# A helical minibinder against an Agrobacterium integrase

The target was an integrase from Agrobacterium, possibly a single domain of it. Its site was largely helical, with nonpolar side chains set among arginines and lysines.

Target sequence: MGKIPKRDNVYYEGRLKRDNQAVYEDYKAGRYPTLHDALIASGLKKRRTRLNEMKNAWLKSSASERRDFIDWLKRSAGTVAPGVSRLAFNSDHHLEPWAKERIQKILTSRGIDARSIRDQIGMAAKDTSLESALRGSRILRQSVREKIEQWLASQP

Starting binder, 92 residues: SDKEEELRELRKAERQIDRELDEEKREFTELMNDILRTDVEETREEGGGDEQEIREFREIVDNQIAAFNREMEQERREMREAFRKMIEEVES

Co-folded model of the target and the binder:
């Protein structure tokens, strides 16, 4: 029997092996007629099993245990390393209110203005889009959004 | 033909994985919103709960959902690239 000749199949088999070894072994044994069948079984079963375990744990938790978990989430967001706990931009690419507030607090506490941030992240001196995003709903370019995320993550 | 059937199967698999990724996003969102609802209900039962604390936790929950959704979209991009390559190989 010849070897599997496709490198993309090797990629998918690696994902299958990592995510659901039982389905991977059944696929290698020929119990799935196509890679498609194995991917559906592994992806859906593996990911749904993890989510179902989380949902079951939550549903079976006492009110006290649920309170402890919620408190843990709140502490984790407040003490997580910069750049991990909250994203500064939503899915529509608007700057979040909490990020606006934090940026403005930093500017006020240090006695600086948005020009100082522009300089630190390499924006052009005449580019006022950051100020517009802080005052309103201006959408920033992706490269600027990434730099603002990094700048915020580096702030104490 | 065998080629046409193989292409049909590959495109069908791609659509199914797309649907499964959408479903995972919905299920995670539902879980996180259940957690948020529990906190809001408990906070308001205490009579005069801090609305600022509720807003802060909502932001935490929304950020978790957004991060999970970004991870699912990255997985979708990787999956589509792999299917694109498989389809090109069949067509060549």
């Amino acid at each position: 029997m010849g070897k599997i000749p496709k490198r993309d199949n090797v990629y998918y088999e690696g994902r299958l092996k990592r995510d659901n070894q039982a389905v991977y072994e059944d696929y290698k044994a020929g119990r799935y007629p196509t890679l498609h069948d194995a991917l559906i079984a592994s992806g859906l079963k593996k990911r749904r099993t993890r989510l179902n375990e989380m949902k079951n744990a939550w549903l079976k938790s006492s009110a006290s245990e649920r309170r402890d978990f919620i408190d843990w989430l709140k502490r984790s967001a407040g003490t997580v390393a910069p750049g991990v706990s909250r994203l500064a931009f939503n899915s529509d690419h608007h700057l979040e209110p909490w990020a606006k507030e934090r940026i403005q607090k930093i500017l006020t506490s240090r006695g600086i203005d948005a020009r100082s941030i522009r300089d630190q992240i390499g924006m052009a001196a005449k580019d006022t889009s950051l100020e517009s995003a802080l005052r309103g709903s201006r959408i920033l370019r992706q490269s600027v959004r990434e730099k603002i995320e990094q700048w915020l993550a580096s702030q104490p | 033909s065998d080629k046409e059937e193989e292409l049909r199967e590959l495109r069908k698999a791609e659509r199914q994985i797309d649907r499964e990724l959408d479903e995972e996003k919905r299920e995670f969102t539902e879980l996180m919103n259940d957690i948020l609802r529990t906190d809001v209900e408990e906070t308001r039962e205490e009579g005069g709960g801090d609305e600022q604390e509720i807003r802060e936790f909502r932001e935490i929950v929304d950020n978790q959902i957004a991060a999970f959704n970004r991870e699912m979209e990255q997985e979708r991009r990787e999956m589509r690239e792999a299917f694109r390559k498989m389809i090109e190989e069949v067509e060549s």

Every structure and binding effect described here was computed, and none was measured in an experiment. Each mutant was made from the running best, initially this two-helix binder, and compared with it.

## Leu31→Met, Phe57→Tyr, Asn63→Gly, Glu78→Arg

In the binder's first helix, Leu31 lay against target Met54, Lys55 and Trp58. In the second, Phe57 met target Ile70, Leu73 and Lys74, Asn63 touched target Arg86, and Glu78 had no steady partner. The mutant came out far behind in the prediction. It could not be placed reliably, so no contacts explained the loss.

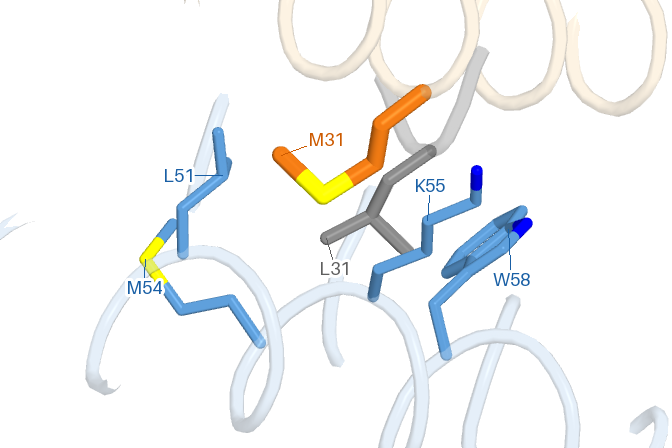
Leu31→Met, with the old side chain gray, the new one orange, and target Leu51, Met54, Lys55 and Trp58 blue. Here and below, any dashes link polar atoms that lie close in one sampled model; the text counts only contacts that most of the models share.

## Leu31→Ser, Thr38→Met

Binder Leu31 and Thr38 both touched target Trp58, with the threonine also reaching Ile70. This pair fell far behind, with no dependable binding geometry. Small, polar serine probably could not replace leucine's packing, though the methionine may have contributed.

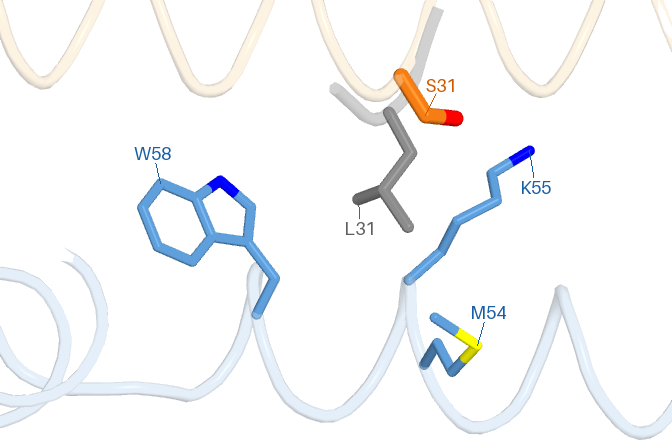
Leu31→Ser, overlaid on the earlier pose, beside target Met54, Lys55 and Trp58.

## Phe57→Glu, Met79→Tyr, Phe83→Asp, Lys85→Asn

Along the second helix, Phe57 covered the target's Leu73 patch and Phe83 touched target Tyr12, while Met79 and Lys85 lacked steady contacts. The prediction put this mutant behind. Its placement was uncertain, plausibly because two aromatic rings had become carboxylates, which are costly to bury.

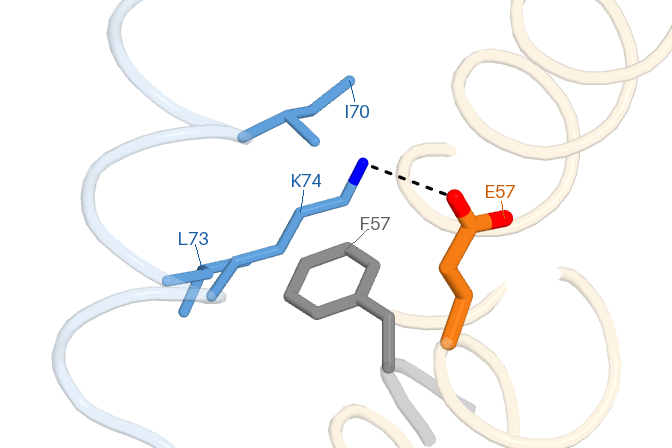
Phe57→Glu beside target Ile70, Leu73 and Lys74.

## Ala13→Ser, Glu24→Met

In the first helix, Ala13 had no steady partner and Glu24 only grazed target Arg47 and Leu51. The mutant came out ahead and became the running best.

Ser13 hydrogen-bonded to target Asp37, and Met24 nestled among target Leu44, Arg47, Arg48 and Leu51. The binder shifted, bringing its Ile17 and Leu21 onto target Leu44 and its Glu27 into a salt bridge with target Lys55. Methionine likely suited the leucines and the arginines' hydrocarbon stems, although neither change was tested alone.

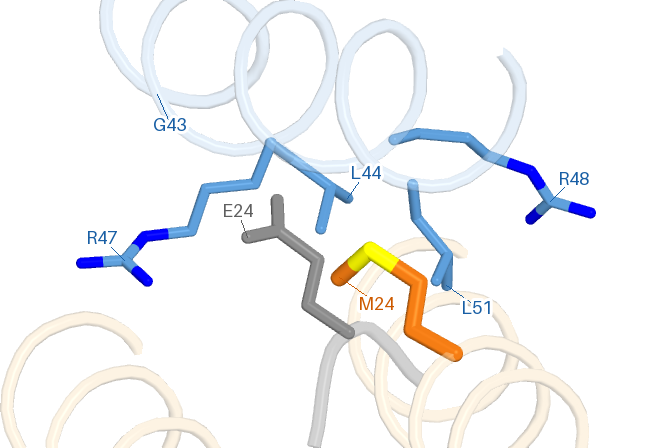
Glu24→Met among target Leu44, Arg47, Arg48 and Leu51.

## Leu10→Ile, Glu27→Arg, Asp34→Trp, Ile35→Met

Binder Glu27 paired with target Arg48 and Lys55, Asp34 brushed target Trp58, and Ile35 rested on target Trp58 and Ile70. Leu10 made no lasting contact. The mutant finished far behind, without a credible docking arrangement. Charge repulsion at Arg27 and crowding around the target's tryptophan were possible causes.

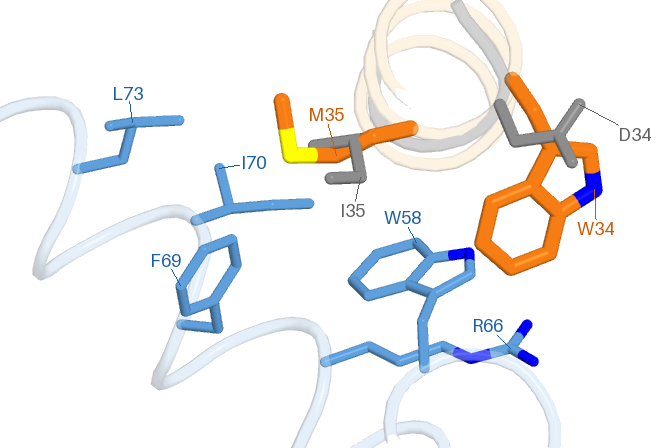
Ile35→Met and Asp34→Trp, overlaid on the earlier pose, near target Trp58, Phe69 and Ile70.

## Glu9→Asn, Ile17→Pro

Binder Glu9 had no steady partner, whereas Ile17 touched target Ile40 and Leu44. The prediction was about level, and neither change was kept. Pro17 retained both contacts, with no evident penalty despite proline's tendency to disturb helices.

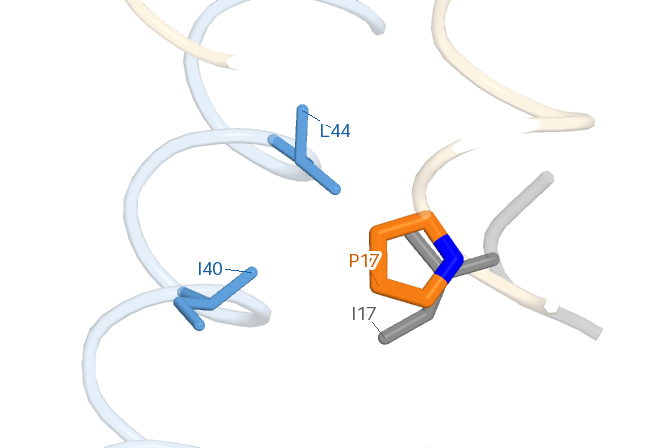
Ile17→Pro beside target Ile40 and Leu44.

## Glu6→Arg, Glu23→Gln

In the first helix, Glu6 lacked a stable contact and Glu23 formed a salt bridge with target Arg48. This mutant roughly tied with the running best, which stayed. Arg6 skimmed target Pro33 and Thr34, and Gln23 scarcely reached target Arg48, suggesting that this bridge was dispensable.

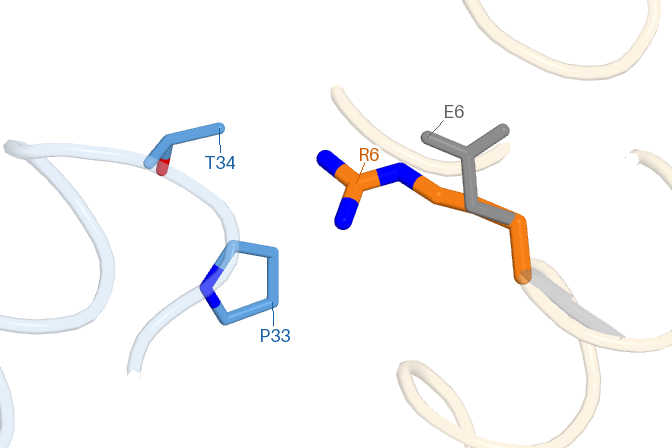
Glu6→Arg near target Pro33 and Thr34, with the old binder overlaid on the new pose.

## Asp34→Ser, Phe57→Ala, Ile60→Met, Glu89→His

Binder Phe57 and Ile60 covered the target helix from Ile70 to Ala77, while Asp34 and Glu89 grazed target Trp58 and Lys3, respectively. The mutant came out far behind and had no trustworthy placement. Trimming phenylalanine to alanine probably removed important packing, but three other changes accompanied it.

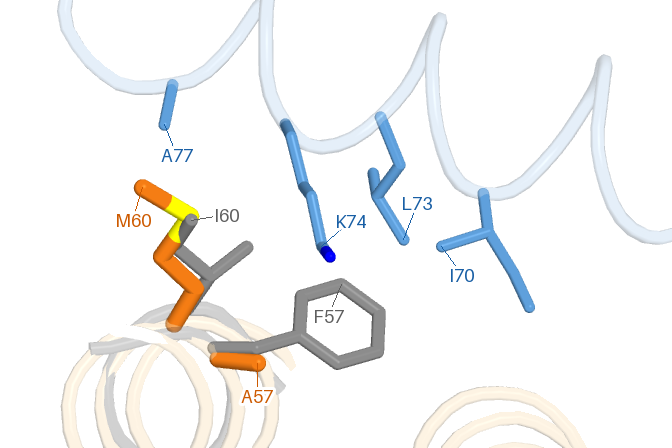
Phe57→Ala and Ile60→Met, overlaid on the earlier pose, beside target Ile70, Leu73, Lys74 and Ala77.

## Met24→Ala, Phe57→Met

Binder Met24 sat between target Leu44 and Leu51, and Phe57 lay on the target's Leu73 patch. Changing both left the design far behind in the prediction. No reliable complex emerged, perhaps because alanine was too short for one patch and methionine lacked a broad ring for the other.

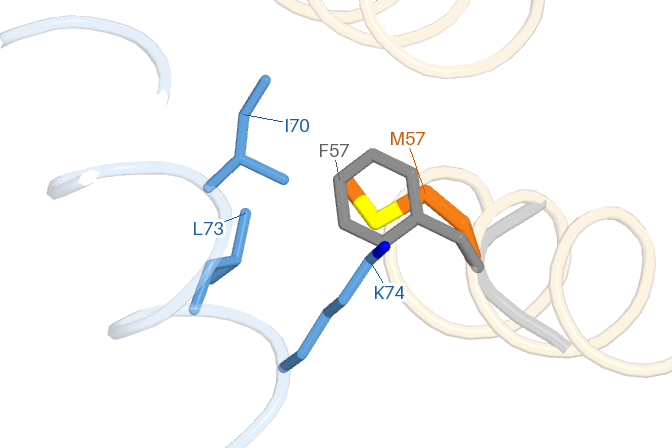
Phe57→Met, overlaid on the earlier pose, beside target Ile70, Leu73 and Lys74.

## Leu31→Glu, Phe68→Tyr

Binder Leu31 pressed against target Met54, Lys55 and Trp58, while second-helix Phe68 lightly touched target Leu51. The mutant trailed by a wide margin, its position unresolved. Glutamate presumably fitted poorly against methionine and tryptophan, even with a lysine nearby.

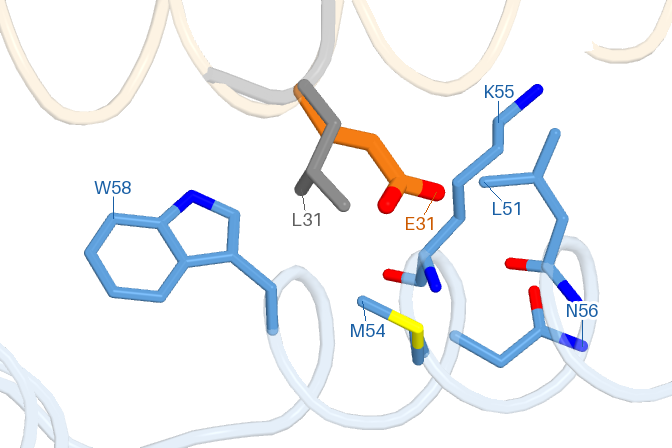
Leu31→Glu, overlaid on the earlier pose, near target Met54, Lys55 and Trp58.

## Leu21→Tyr, Glu89→Arg

First-helix Leu21 touched target Leu44, and Glu89, near the binder's end, brushed target Lys3. The mutant came out about even and was not carried forward. The binder shifted, with Tyr21 still on target Leu44 and Arg89 unpartnered. Position 21 apparently had room for a ring.

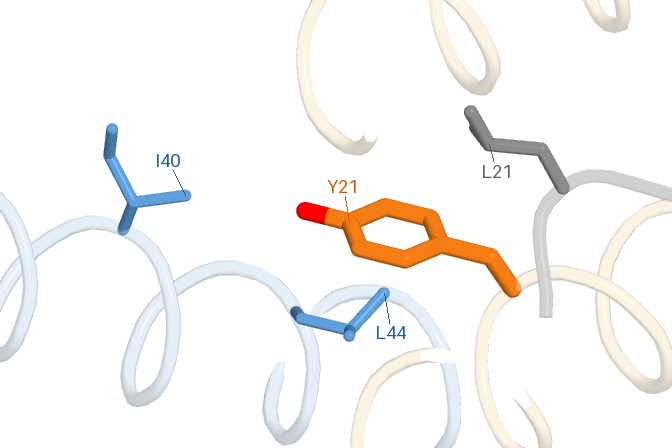
Leu21→Tyr beside target Ile40 and Leu44.

## Glu9→Asn, Gln16→Glu, Glu42→Met, Asp50→Ser

Of these binder residues, only Glu42, late in the first helix, had a steady contact: a salt bridge with target Arg67. The prediction placed the mutant ahead, and all four changes entered the running best.

Met42 lay along target Arg67 and Asn9 met target Pro33, while Glu16 and loop residue Ser50 remained unpartnered. A shift brought binder Leu10, Ile60 and Met86 against target Asp37, Lys74 and Thr34, respectively, and binder Asp39 lost its bridge to target Arg67. Broader packing may have outweighed the lost charge pairs. Glu9→Asn had already appeared in a level mutant, and no single change could be credited.

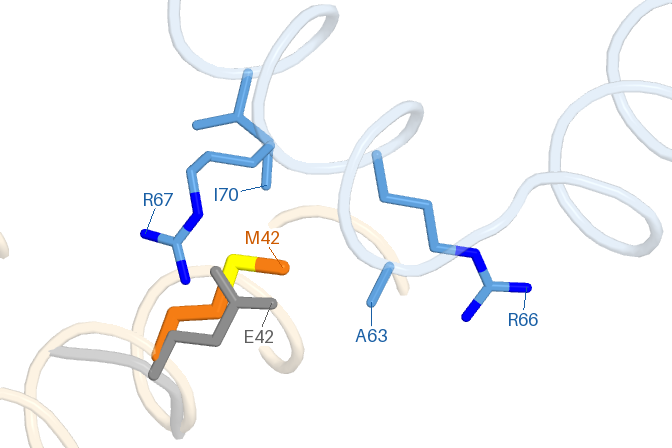
Glu42→Met near target Ala63 and Arg67, with the old binder overlaid on the new pose.

## Met24→Glu, Ala82→Met

Binder Met24 occupied the patch between target Leu44 and Leu51, while second-helix Ala82 grazed target Met1, His36 and Ile40. This mutant landed far behind. Glu24 bridged to target Arg47 and touched Arg48 but left both leucines, and Met82 reached target Tyr11, Gly14 and Arg15. As the binder moved, its Phe68 met target Arg47, but contacts with target Pro33 and Asp37 were lost. A salt bridge seemed a poor substitute for nonpolar packing, though Met82 may also have displaced the binder.

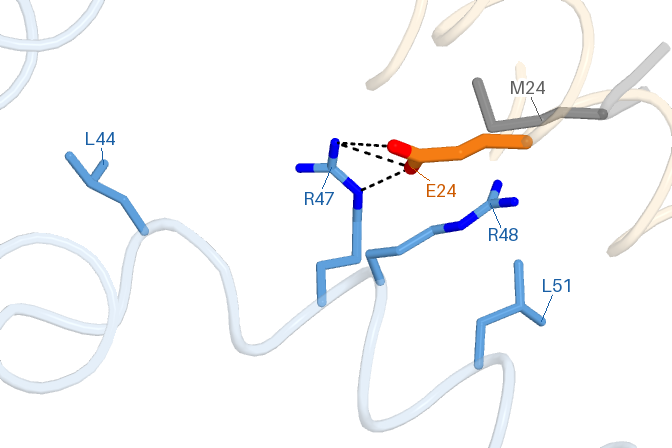
Met24→Glu among target Leu44, Arg47, Arg48 and Leu51.

## Glu23→Asn, Asp34→Leu, Phe57→Leu, Glu75→Lys

Binder Glu23 and Glu75 paired with target Arg48 and Arg47, respectively. Asp34 now hydrogen-bonded to target Trp58, and Phe57 still covered target Leu73. In the prediction, the mutant dropped far behind and found no convincing position. Likely contributors were the missing ring, the loss of a hydrogen-bond acceptor, and a lysine facing arginine.

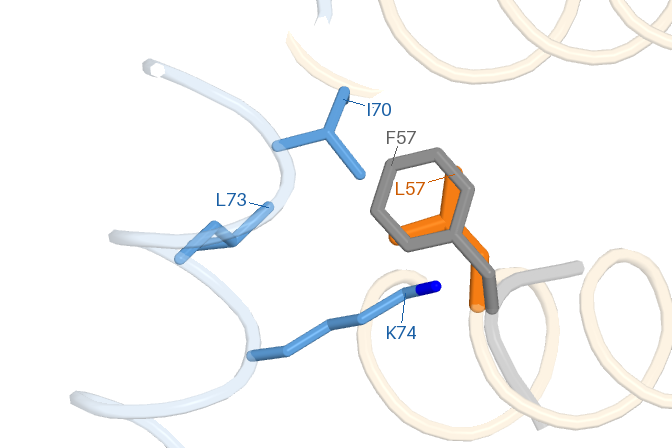
Phe57→Leu beside target Ile70, Leu73 and Lys74.

## Asn9→Met, Glu71→Asp

Binder Asn9 touched Pro33 in a target loop, and second-helix Glu71 formed a salt bridge with target Arg47. The mutant came out ahead, becoming the running best. Met9 spanned target Arg31 and Pro33, while the shorter Asp71 lost its partner. Added packing against the loop was a plausible reason, although the two changes were not separated.

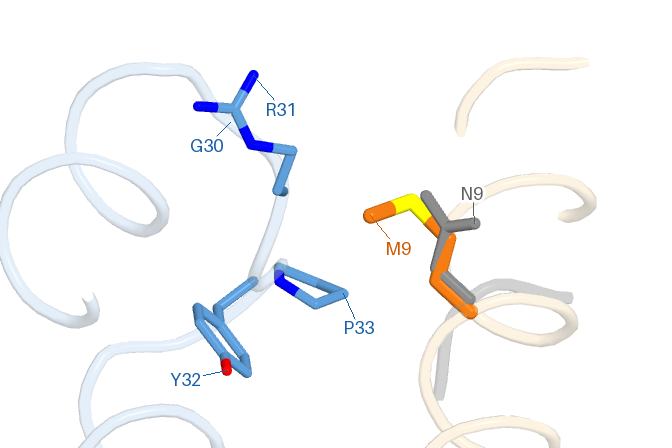
Asn9→Met beside target Gly30, Arg31, Tyr32 and Pro33.

## Met9→Gln, Glu27→Asp, Ala82→Ile, Met86→Asn

Binder Met9 lay on that loop, and Glu27 paired with target Arg48 and Lys55. Ala82 brushed target His36 and Ile40, and Met86 rested on target Thr34, His36 and Asp37. The prediction left this mutant far behind.

Asp27 kept both bridges, but Gln9 merely grazed target Pro5. Ile82 met target Tyr11, Gly14 and Arg15, and Asn86 met target Val10. The shifted binder lost contacts from its Leu10 and Ser13 to target Asp37, and from its Leu21 to target Leu44. Bulk at position 82, or the loss of two methionines, may have unseated it.

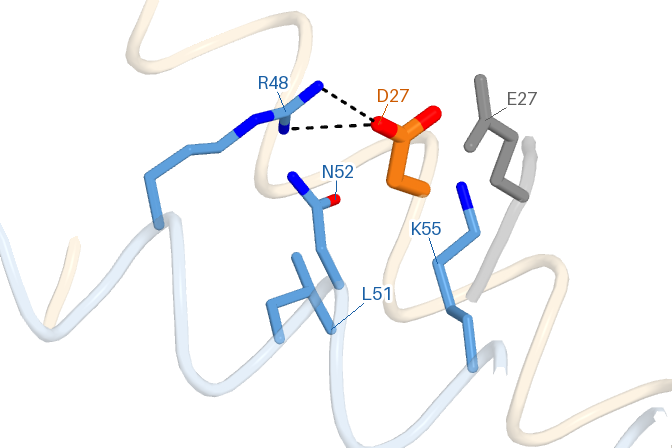
Glu27→Asp near target Arg48, Leu51, Asn52 and Lys55.

## The final design and what the target favored

The best design came from the Asn9→Met, Glu71→Asp mutant and also carried Ala13→Ser, Gln16→Glu, Glu24→Met, Glu42→Met and Asp50→Ser. It came out far ahead of the start in the prediction, with a confidently modelled interface.

Final sequence: SDKEEELRMLRKSEREIDRELDEMKREFTELMNDILRTDVEMTREEGGGSEQEIREFREIVDNQIAAFNRDMEQERREMREAFRKMIEEVES

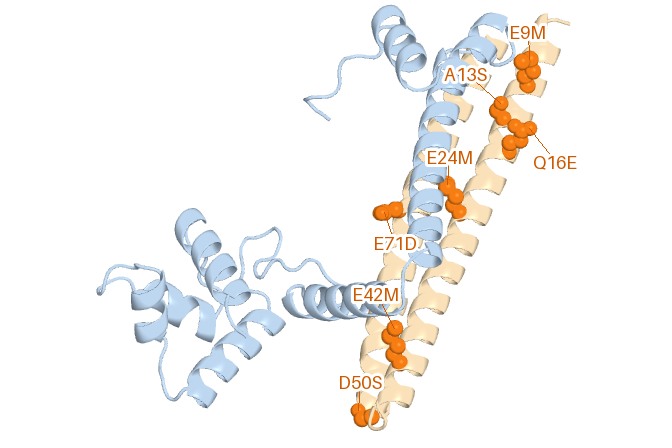
The final complex, with the target pale blue, the binder pale orange, and side chains that differ from the start as orange spheres.

The predictions favored a nonpolar stripe along the binder's first helix: Met24 between target Leu44 and Leu51, Leu31 and Ile35 around target Trp58, and methionines at 9 and 42 reaching target Pro33 and Arg67. On the second helix, they favored Phe57 against target Ile70, Leu73 and Lys74. Polar contacts bordered this packing, with binder Ser13 and Asp34 hydrogen-bonded to target Asp37 and Trp58, and acids at binder positions 27, 39 and 75 facing basic residues.

The predictions disfavored small or charged residues at binder position 24, every tested replacement of Leu31 or Phe57, bulk at 82, and positive charges at 27 or 75, though each was seen only alongside other changes. Salt bridges from positions 23, 42 and 71 appeared expendable. Overall, predicted binding favored preserving and extending nonpolar packing, even on this strongly basic surface.